# Substitutions in a minibinder against a Mycena DUF6699 protein

## The starting interface

The starting design was a helical minibinder of 81 residues, modelled against a DUF6699 domain-containing protein from Mycena. The target sequence may represent only one domain of that protein.

Target sequence: MMQPAVTPAATRMRLMHPRLPWYVDVKRIQNTHGITLYDVLYALFEELDRPIAGRDFWNEELGRKDRDSLTQAFKERCRMNGRAGEKTEMMKGVKRVDFLGADCVFVGLVRRNGMWEIKTTNEH

Starting binder sequence: MSRRERAERRARRVVEELRRRGFLSPSFARRVYDRLVRYISRISPADAEAAERLVDDAIRRGRVSPKLAMLLFSLLAAARR

Predicted structure:
């Protein structure tokens, strides 16, 4: 059974993360009273798997260190696929998830000014 | 079957499927497995099954990576009481 993502149940959720320049808007995809944890997972999975545009990579708000970190996260993600899969994944380009860098273990959701902040920590 | 044993079985299935489909390097398989065991052991069997179905669907579409799979299960683990 699908539990509500937050208490009390919400009919609309907009997620944000300090490292992501995009919001993630969660839609109810189940016929339920409110947004469920499944709806959040589905939205995150779909949005974080999306490739970025050049303007996202060359955004004025990203410094050189930010772009280096993004590139390293991208390369590491691709290497996890193995030698054959690495090339295929690299051809897909940088994805939104790569903006999280090493800070990609979810630890919770926190209410922030009408939105929900995705809290993450590193893989260590 | 214990909670840990169920988590190990589910983690093995996910890792084996990722490996079979060419989405996971043998050199990373143990690390991914260990993290999935940790996350899955903290979530309900129903939630783990639902998450596995989401991962399986994404694998069929060629859109899953080990990183996204681990992120998905980490969110479910974080939602535990």

All structures and binding effects described here were computed, and none was measured.

Binder helix 4 lay along a hydrophobic face of the target, with Leu68, Leu71, Leu72, Leu75 and Leu76 against a surface that included target Leu37, Leu41, Phe45 and Phe106. Helix 3 rested alongside it, on target Tyr42 and Phe45. Binder Arg61 and Arg63 formed salt bridges in the acidic patch of target Glu46 and Asp49, while binder Ser25, Phe28 and Pro66 gathered around target Met80.

Each variant was compared with the parent sequence, meaning the best design up to that point. Substitutions always refer to the binder.

## The hydrophobic face

L54K replaced a helix 3 leucine that packed against target Tyr42. The variant scored below the starting design, which remained the parent. No reliable bound arrangement was obtained, so contacts could not be assigned to the lysine. A charged side chain was probably a poor replacement where leucine had covered an aromatic ring.

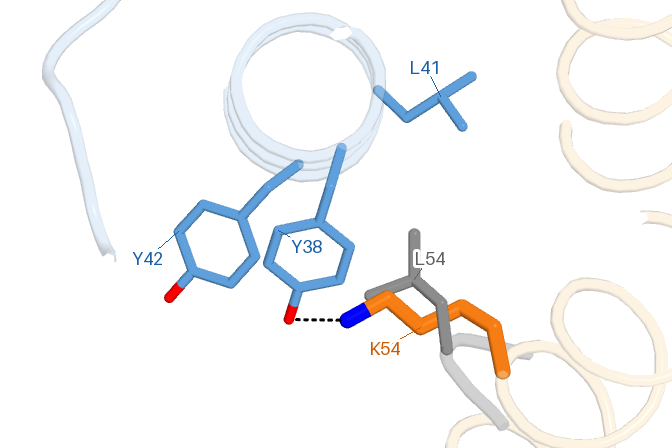
L54K beside target Tyr38, Leu41 and Tyr42, with the old side chain in gray, the new one in orange and target residues in blue. Dashes in these pictures mark polar contacts in a single prediction; the text counts only contacts that most of the models share.

L75F altered a helix 4 residue that lay on target Leu41 and Phe106. It was predicted to be beneficial and was carried forward. Phe75 kept both partners and also reached target Val40, Leu44 and Leu109, suggesting that the ring filled nonpolar space the leucine had left empty. Elsewhere, binder Ala50 met target Met1, and binder Leu76 lost contact with target Leu37.

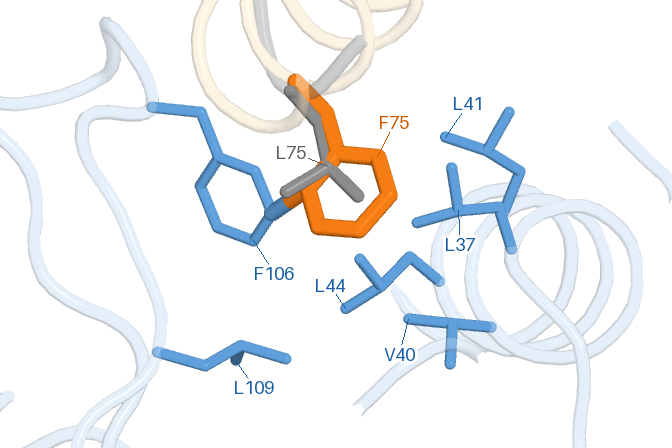
L75F among target Leu37, Val40, Leu41, Leu44, Phe106 and Leu109.

## The loop before helix 2

In F23R, arginine replaced a loop phenylalanine that only grazed target Met80 and Asn81. The substitution was predicted to be neutral, and the L75F parent was kept. Arg23 formed a salt bridge with target Glu89 but also lay near the positive charge of target Lys92, so attraction and repulsion may have roughly cancelled. Binder Phe75 also lost its contact with target Leu44.

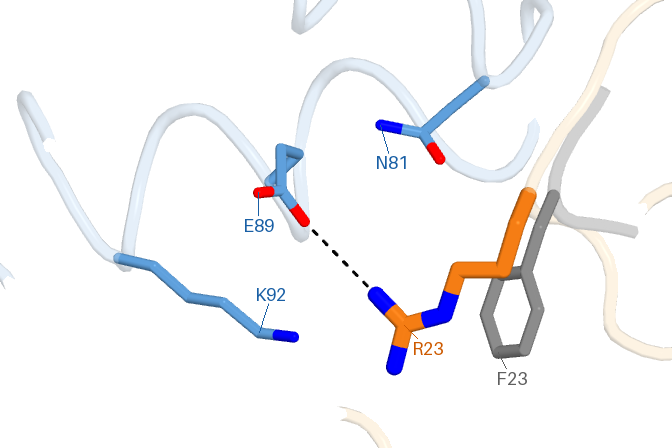
F23R with target Asn81, Glu89 and Lys92.

L24F changed the next residue, which likewise made only marginal contact with target Met80 and Asn81. This variant scored far below the parent, and its placement on the target was uncertain. The sparse contacts of Leu24 do not explain so large an effect. The leucine may have supported the binder's own loop in a way that the bulkier ring could not.

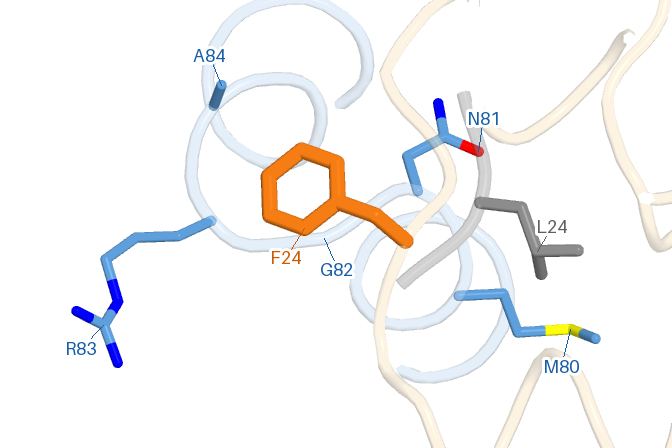
L24F laid onto the parent's pose, near target Met80, Asn81, Gly82, Arg83 and Ala84.

## Helix 4 and the contacts around target Met80

L71F was made in helix 4, where the leucine touched target Cys104 and Phe106. It scored above the parent, and the sequence carrying L71F+L75F became the new parent. Phe71 retained those contacts and extended to target Leu44 and Leu48, apparently bridging the helical and strand sides of the hydrophobic face. The surrounding contacts shifted as well: binder Ser65 gained target Arg77 and binder Ala78 gained target Phe106, while a few others were lost, including that of binder Phe75 with target Leu109.

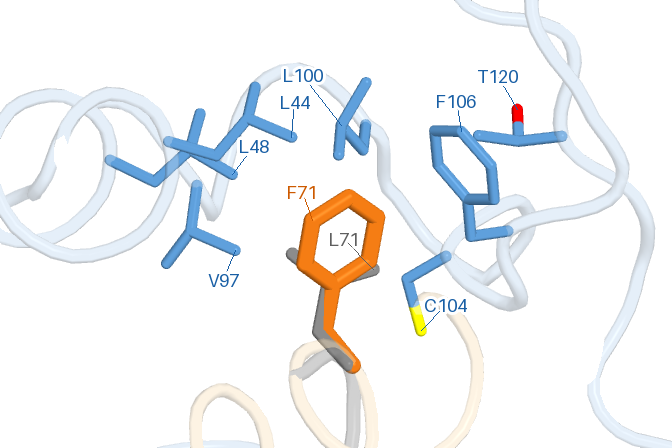
L71F with target Leu44, Leu48, Val97, Leu100, Cys104, Phe106 and Thr120.

S25H replaced a loop serine whose backbone was hydrogen-bonded to the backbone of target Met80. The predicted effect was deleterious, and the substitution was dropped. His25 preserved the hydrogen bond and added packing against target Met80 and Gly82, so the contacts alone do not account for the result. Serine may simply have suited the local backbone shape better.

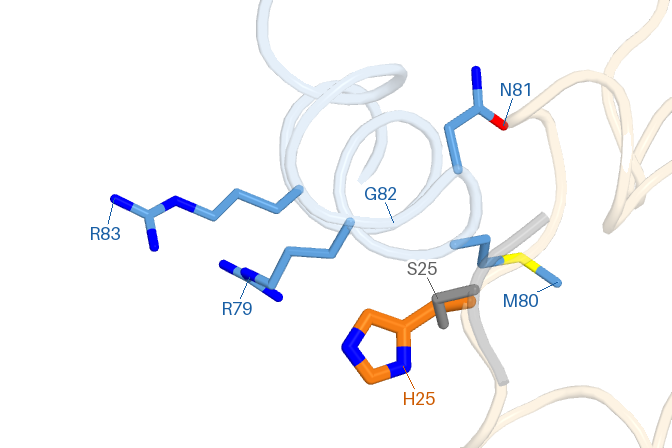
S25H beside target Arg79, Met80, Asn81, Gly82 and Arg83.

Near the start of helix 4, K67Y exchanged a lysine that packed on target Val97 and Cys104 and hydrogen-bonded to the backbone of target Gly101. The variant fell far below the parent. Tyr67 maintained these interactions and added contacts with target Arg77 and Met80, although binder Ser65 lost its contact with Arg77. The rigid ring may have crowded the site, or the lysine's charge may have mattered, but the modelled contacts did not reveal a clear cause.

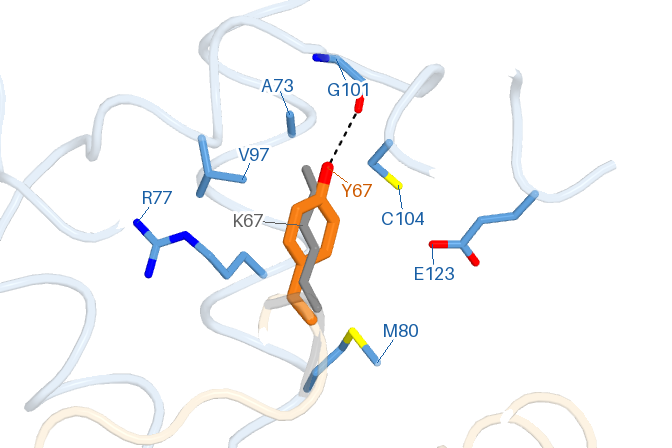
K67Y with target Ala73, Arg77, Met80, Val97, Gly101, Cys104 and Glu123.

The adjacent leucine, changed in L68R, rested against target Phe45, Leu48 and Asp49. This substitution was predicted to be deleterious. Arg68 made a salt bridge with Asp49 and a hydrogen bond to the Phe45 backbone, but it no longer packed on Leu48, and binder Phe71 lost target Cys104. The new polar interactions probably did not repay the cost of placing a charge at the edge of the hydrophobic core.

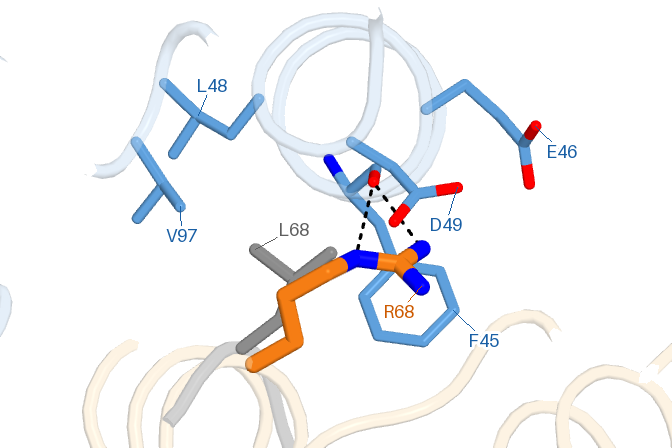
L68R with target Phe45, Glu46, Leu48, Asp49 and Val97.

S74E altered a helix 4 serine that packed on target Val105 and hydrogen-bonded to the backbone of target Phe106. It scored far below the parent, and no dependable complex was modelled. The helix ran close to a target strand here, and a longer, charged side chain probably could neither fit nor reproduce the serine's hydrogen bond.

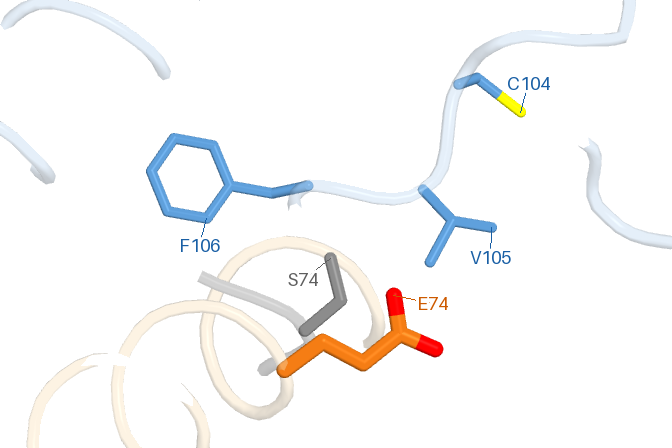
S74E against target Cys104, Val105 and Phe106.

## The periphery of the interface

D47E lengthened an acidic residue of helix 3 that, in the parent, touched target Met1 and hydrogen-bonded to its backbone. The variant scored below the parent, which remained L71F+L75F. Glu47 still touched Met1 but lacked the hydrogen bond, suggesting that the extra methylene moved the carboxylate out of position. Chain ends are often mobile, so this explanation is tentative.

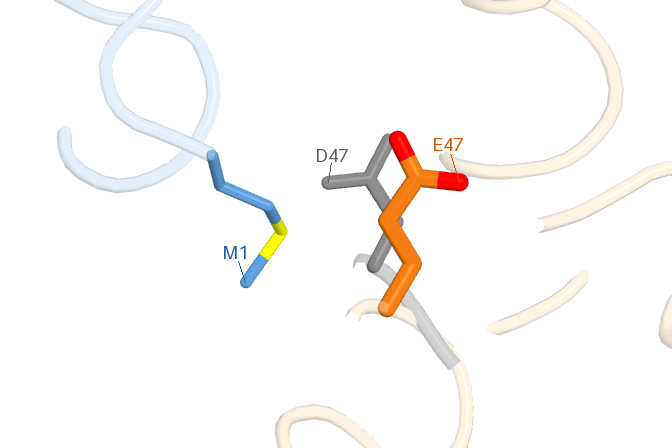
D47E beside target Met1.

F23R was then made in the L71F+L75F parent, in which Phe23 still only brushed target Met80 and Asn81. Here it scored far above the parent and was carried forward, giving F23R+L71F+L75F. Arg23 again paired with target Glu89, with target Lys92 and now Lys95 nearby. Binder Arg63 gained packing on target Phe45 and binder Leu72 on target Leu44, while binder Phe28 lost target Arg79.

The same salt bridge had appeared when F23R was predicted to be neutral, so it cannot explain the gain by itself. The two backgrounds differed only by L71F, which may have seated the binder so that the arginine became useful. Variation between predictions could also have contributed.

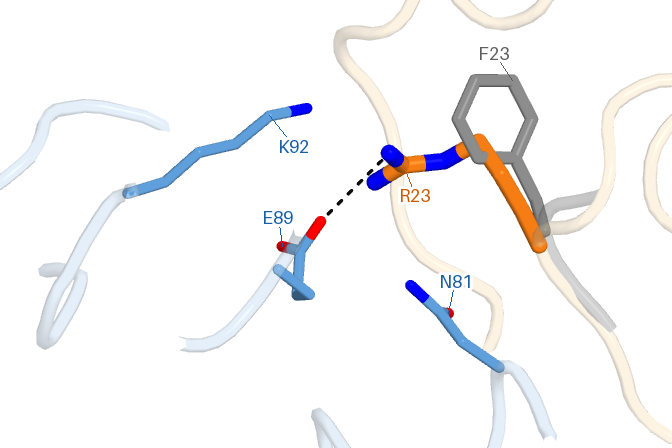
F23R in the L71F+L75F background, with target Asn81, Glu89 and Lys92.

## Polar positions in the loops and helix 4

S65Y replaced the serine just ahead of helix 4, which lay against target Arg77. The substitution was predicted to be deleterious. Tyr65 kept that contact, reached target Lys95 and Val97, and hydrogen-bonded to target Asp49. However, binder Leu68 lost target Leu48 and binder Leu72 lost target Leu44, so gains at the rim may have come at the expense of the core. A serine in this position can also cap the helix that follows, a role for which tyrosine is poorly suited.

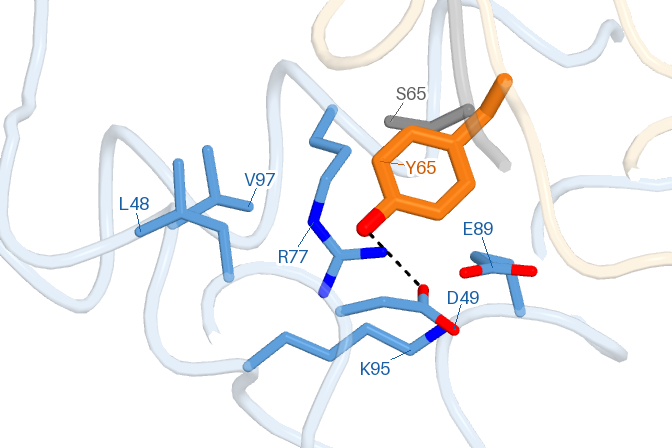
S65Y with target Leu48, Asp49, Arg77, Glu89, Lys95 and Val97.

S74L placed leucine at the serine that contacted target Val105 and the Phe106 backbone. It scored far below the parent and yielded no trustworthy binding pose. Because a charged and a nonpolar replacement had fared alike, the likely explanation was their shared bulk, the loss of the serine hydroxyl, or both.

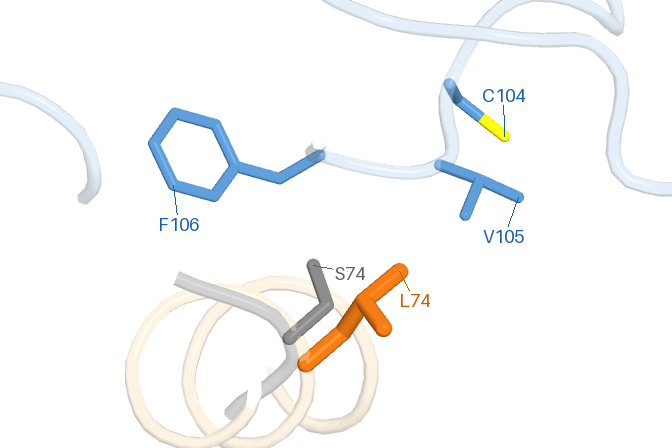
S74L against target Cys104, Val105 and Phe106.

In the loop between helices 3 and 4, R63Q replaced an arginine that packed on target Phe45 and formed salt bridges with target Glu46 and Asp49. The predicted effect was strongly deleterious. Gln63 made only glancing contact with Phe45 and Asp49, and binder Leu72 lost target Leu44. A new salt bridge between binder Arg31 and target Glu76 did not compensate. The acidic patch appeared to call for both the reach and the charge of arginine.

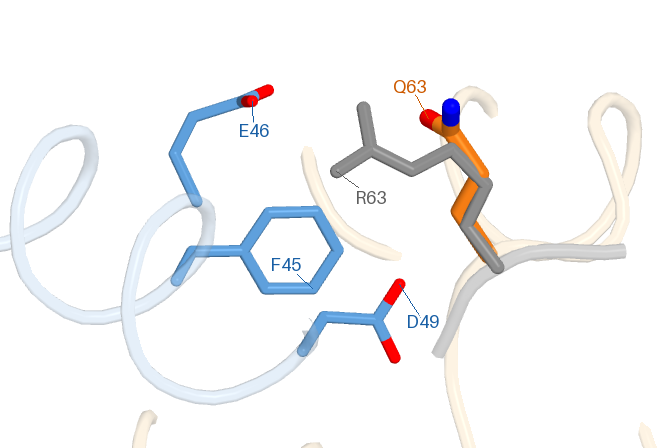
R63Q with target Phe45, Glu46 and Asp49.

S65A removed the hydroxyl from the serine next to target Arg77. The variant scored far below the parent. Ala65 still touched Arg77, but binder Lys67 lost target Val97 and binder Leu72 lost target Leu44. These shifts seem modest for so large an effect. Since both a larger and a smaller residue had scored below serine, loss of a helix cap was a plausible common cause, although it was not demonstrated.

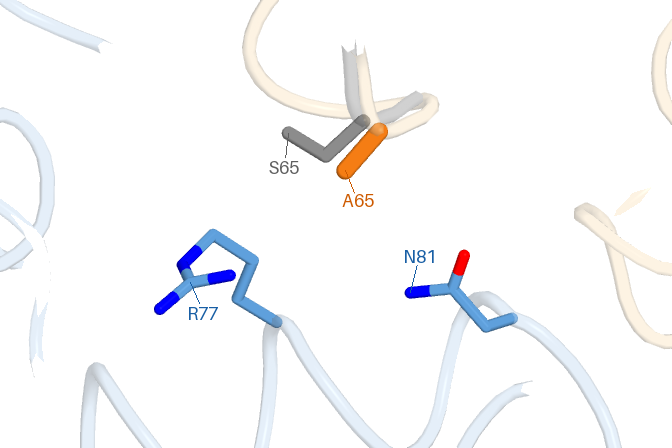
S65A beside target Arg77 and Asn81.

R23K exchanged the loop arginine, which paired with target Glu89 near target Lys92 and Lys95, for another basic residue. It was predicted to be deleterious, and the arginine was retained. Lys23 kept the salt bridge and remained close to Lys92, so positive charge alone did not reproduce the predicted benefit. The broader guanidinium group of arginine may have engaged Glu89 with better geometry.

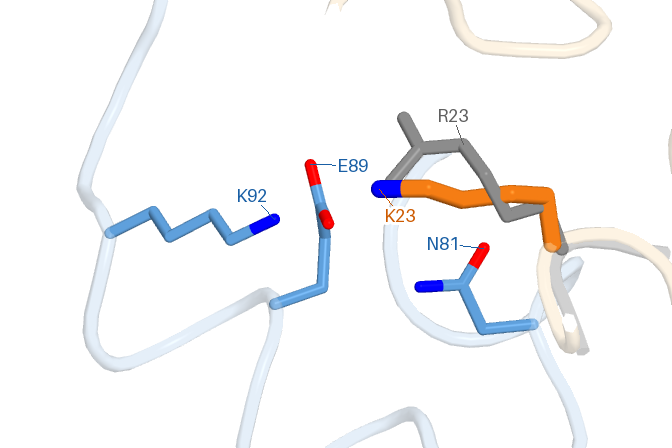
R23K with target Asn81, Glu89 and Lys92.

## The resulting interface

The best design overall carried F23R+L71F+L75F. It scored far above the starting design, and its interface was predicted with confidence.

Final binder sequence: MSRRERAERRARRVVEELRRRGRLSPSFARRVYDRLVRYISRISPADAEAAERLVDDAIRRGRVSPKLAMFLFSFLAAARR

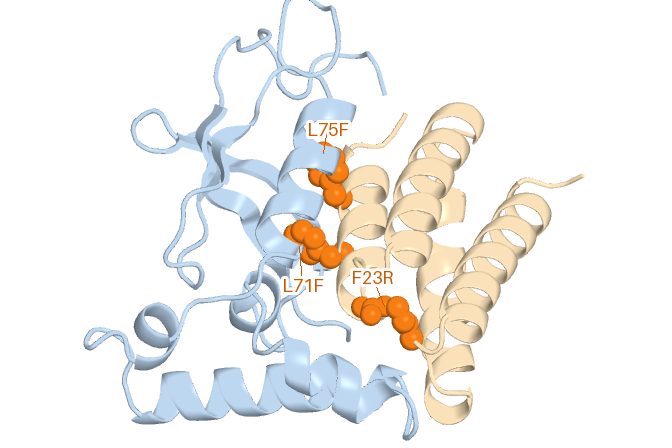
The whole final complex, with the target in pale blue, the binder in pale orange and the side chains that differ from the start as orange spheres.

The predictions favored a hydrophobic core built on helix 4, with aromatic side chains at binder positions 71 and 75. In the final model, Phe71 covered target Leu44, Leu48, Leu100, Cys104 and Phe106, and Phe75 covered target Leu37, Val40, Leu41, Leu44 and Phe106. On the flanks of this core, leucine was preferred to a basic residue at binder positions 54 and 68.

Around the core, the predictions favored arginine at binder position 63 for target Glu46 and Asp49, and at position 23 for target Glu89, the latter only once Phe71 was present. They also favored keeping binder Ser74 against the target strand, Ser65 ahead of helix 4, Lys67 near the target Gly101 backbone and Asp47 at the target's N-terminus.

The changes to avoid, by these predictions, were larger side chains at binder position 74, rings at positions 24, 25, 65 and 67, removal of the Ser65 hydroxyl and loss of the charge at position 63. Extra contacts were no guarantee of better predicted binding: added bulk helped where it filled the hydrophobic face, and was disfavored at the rim positions tested.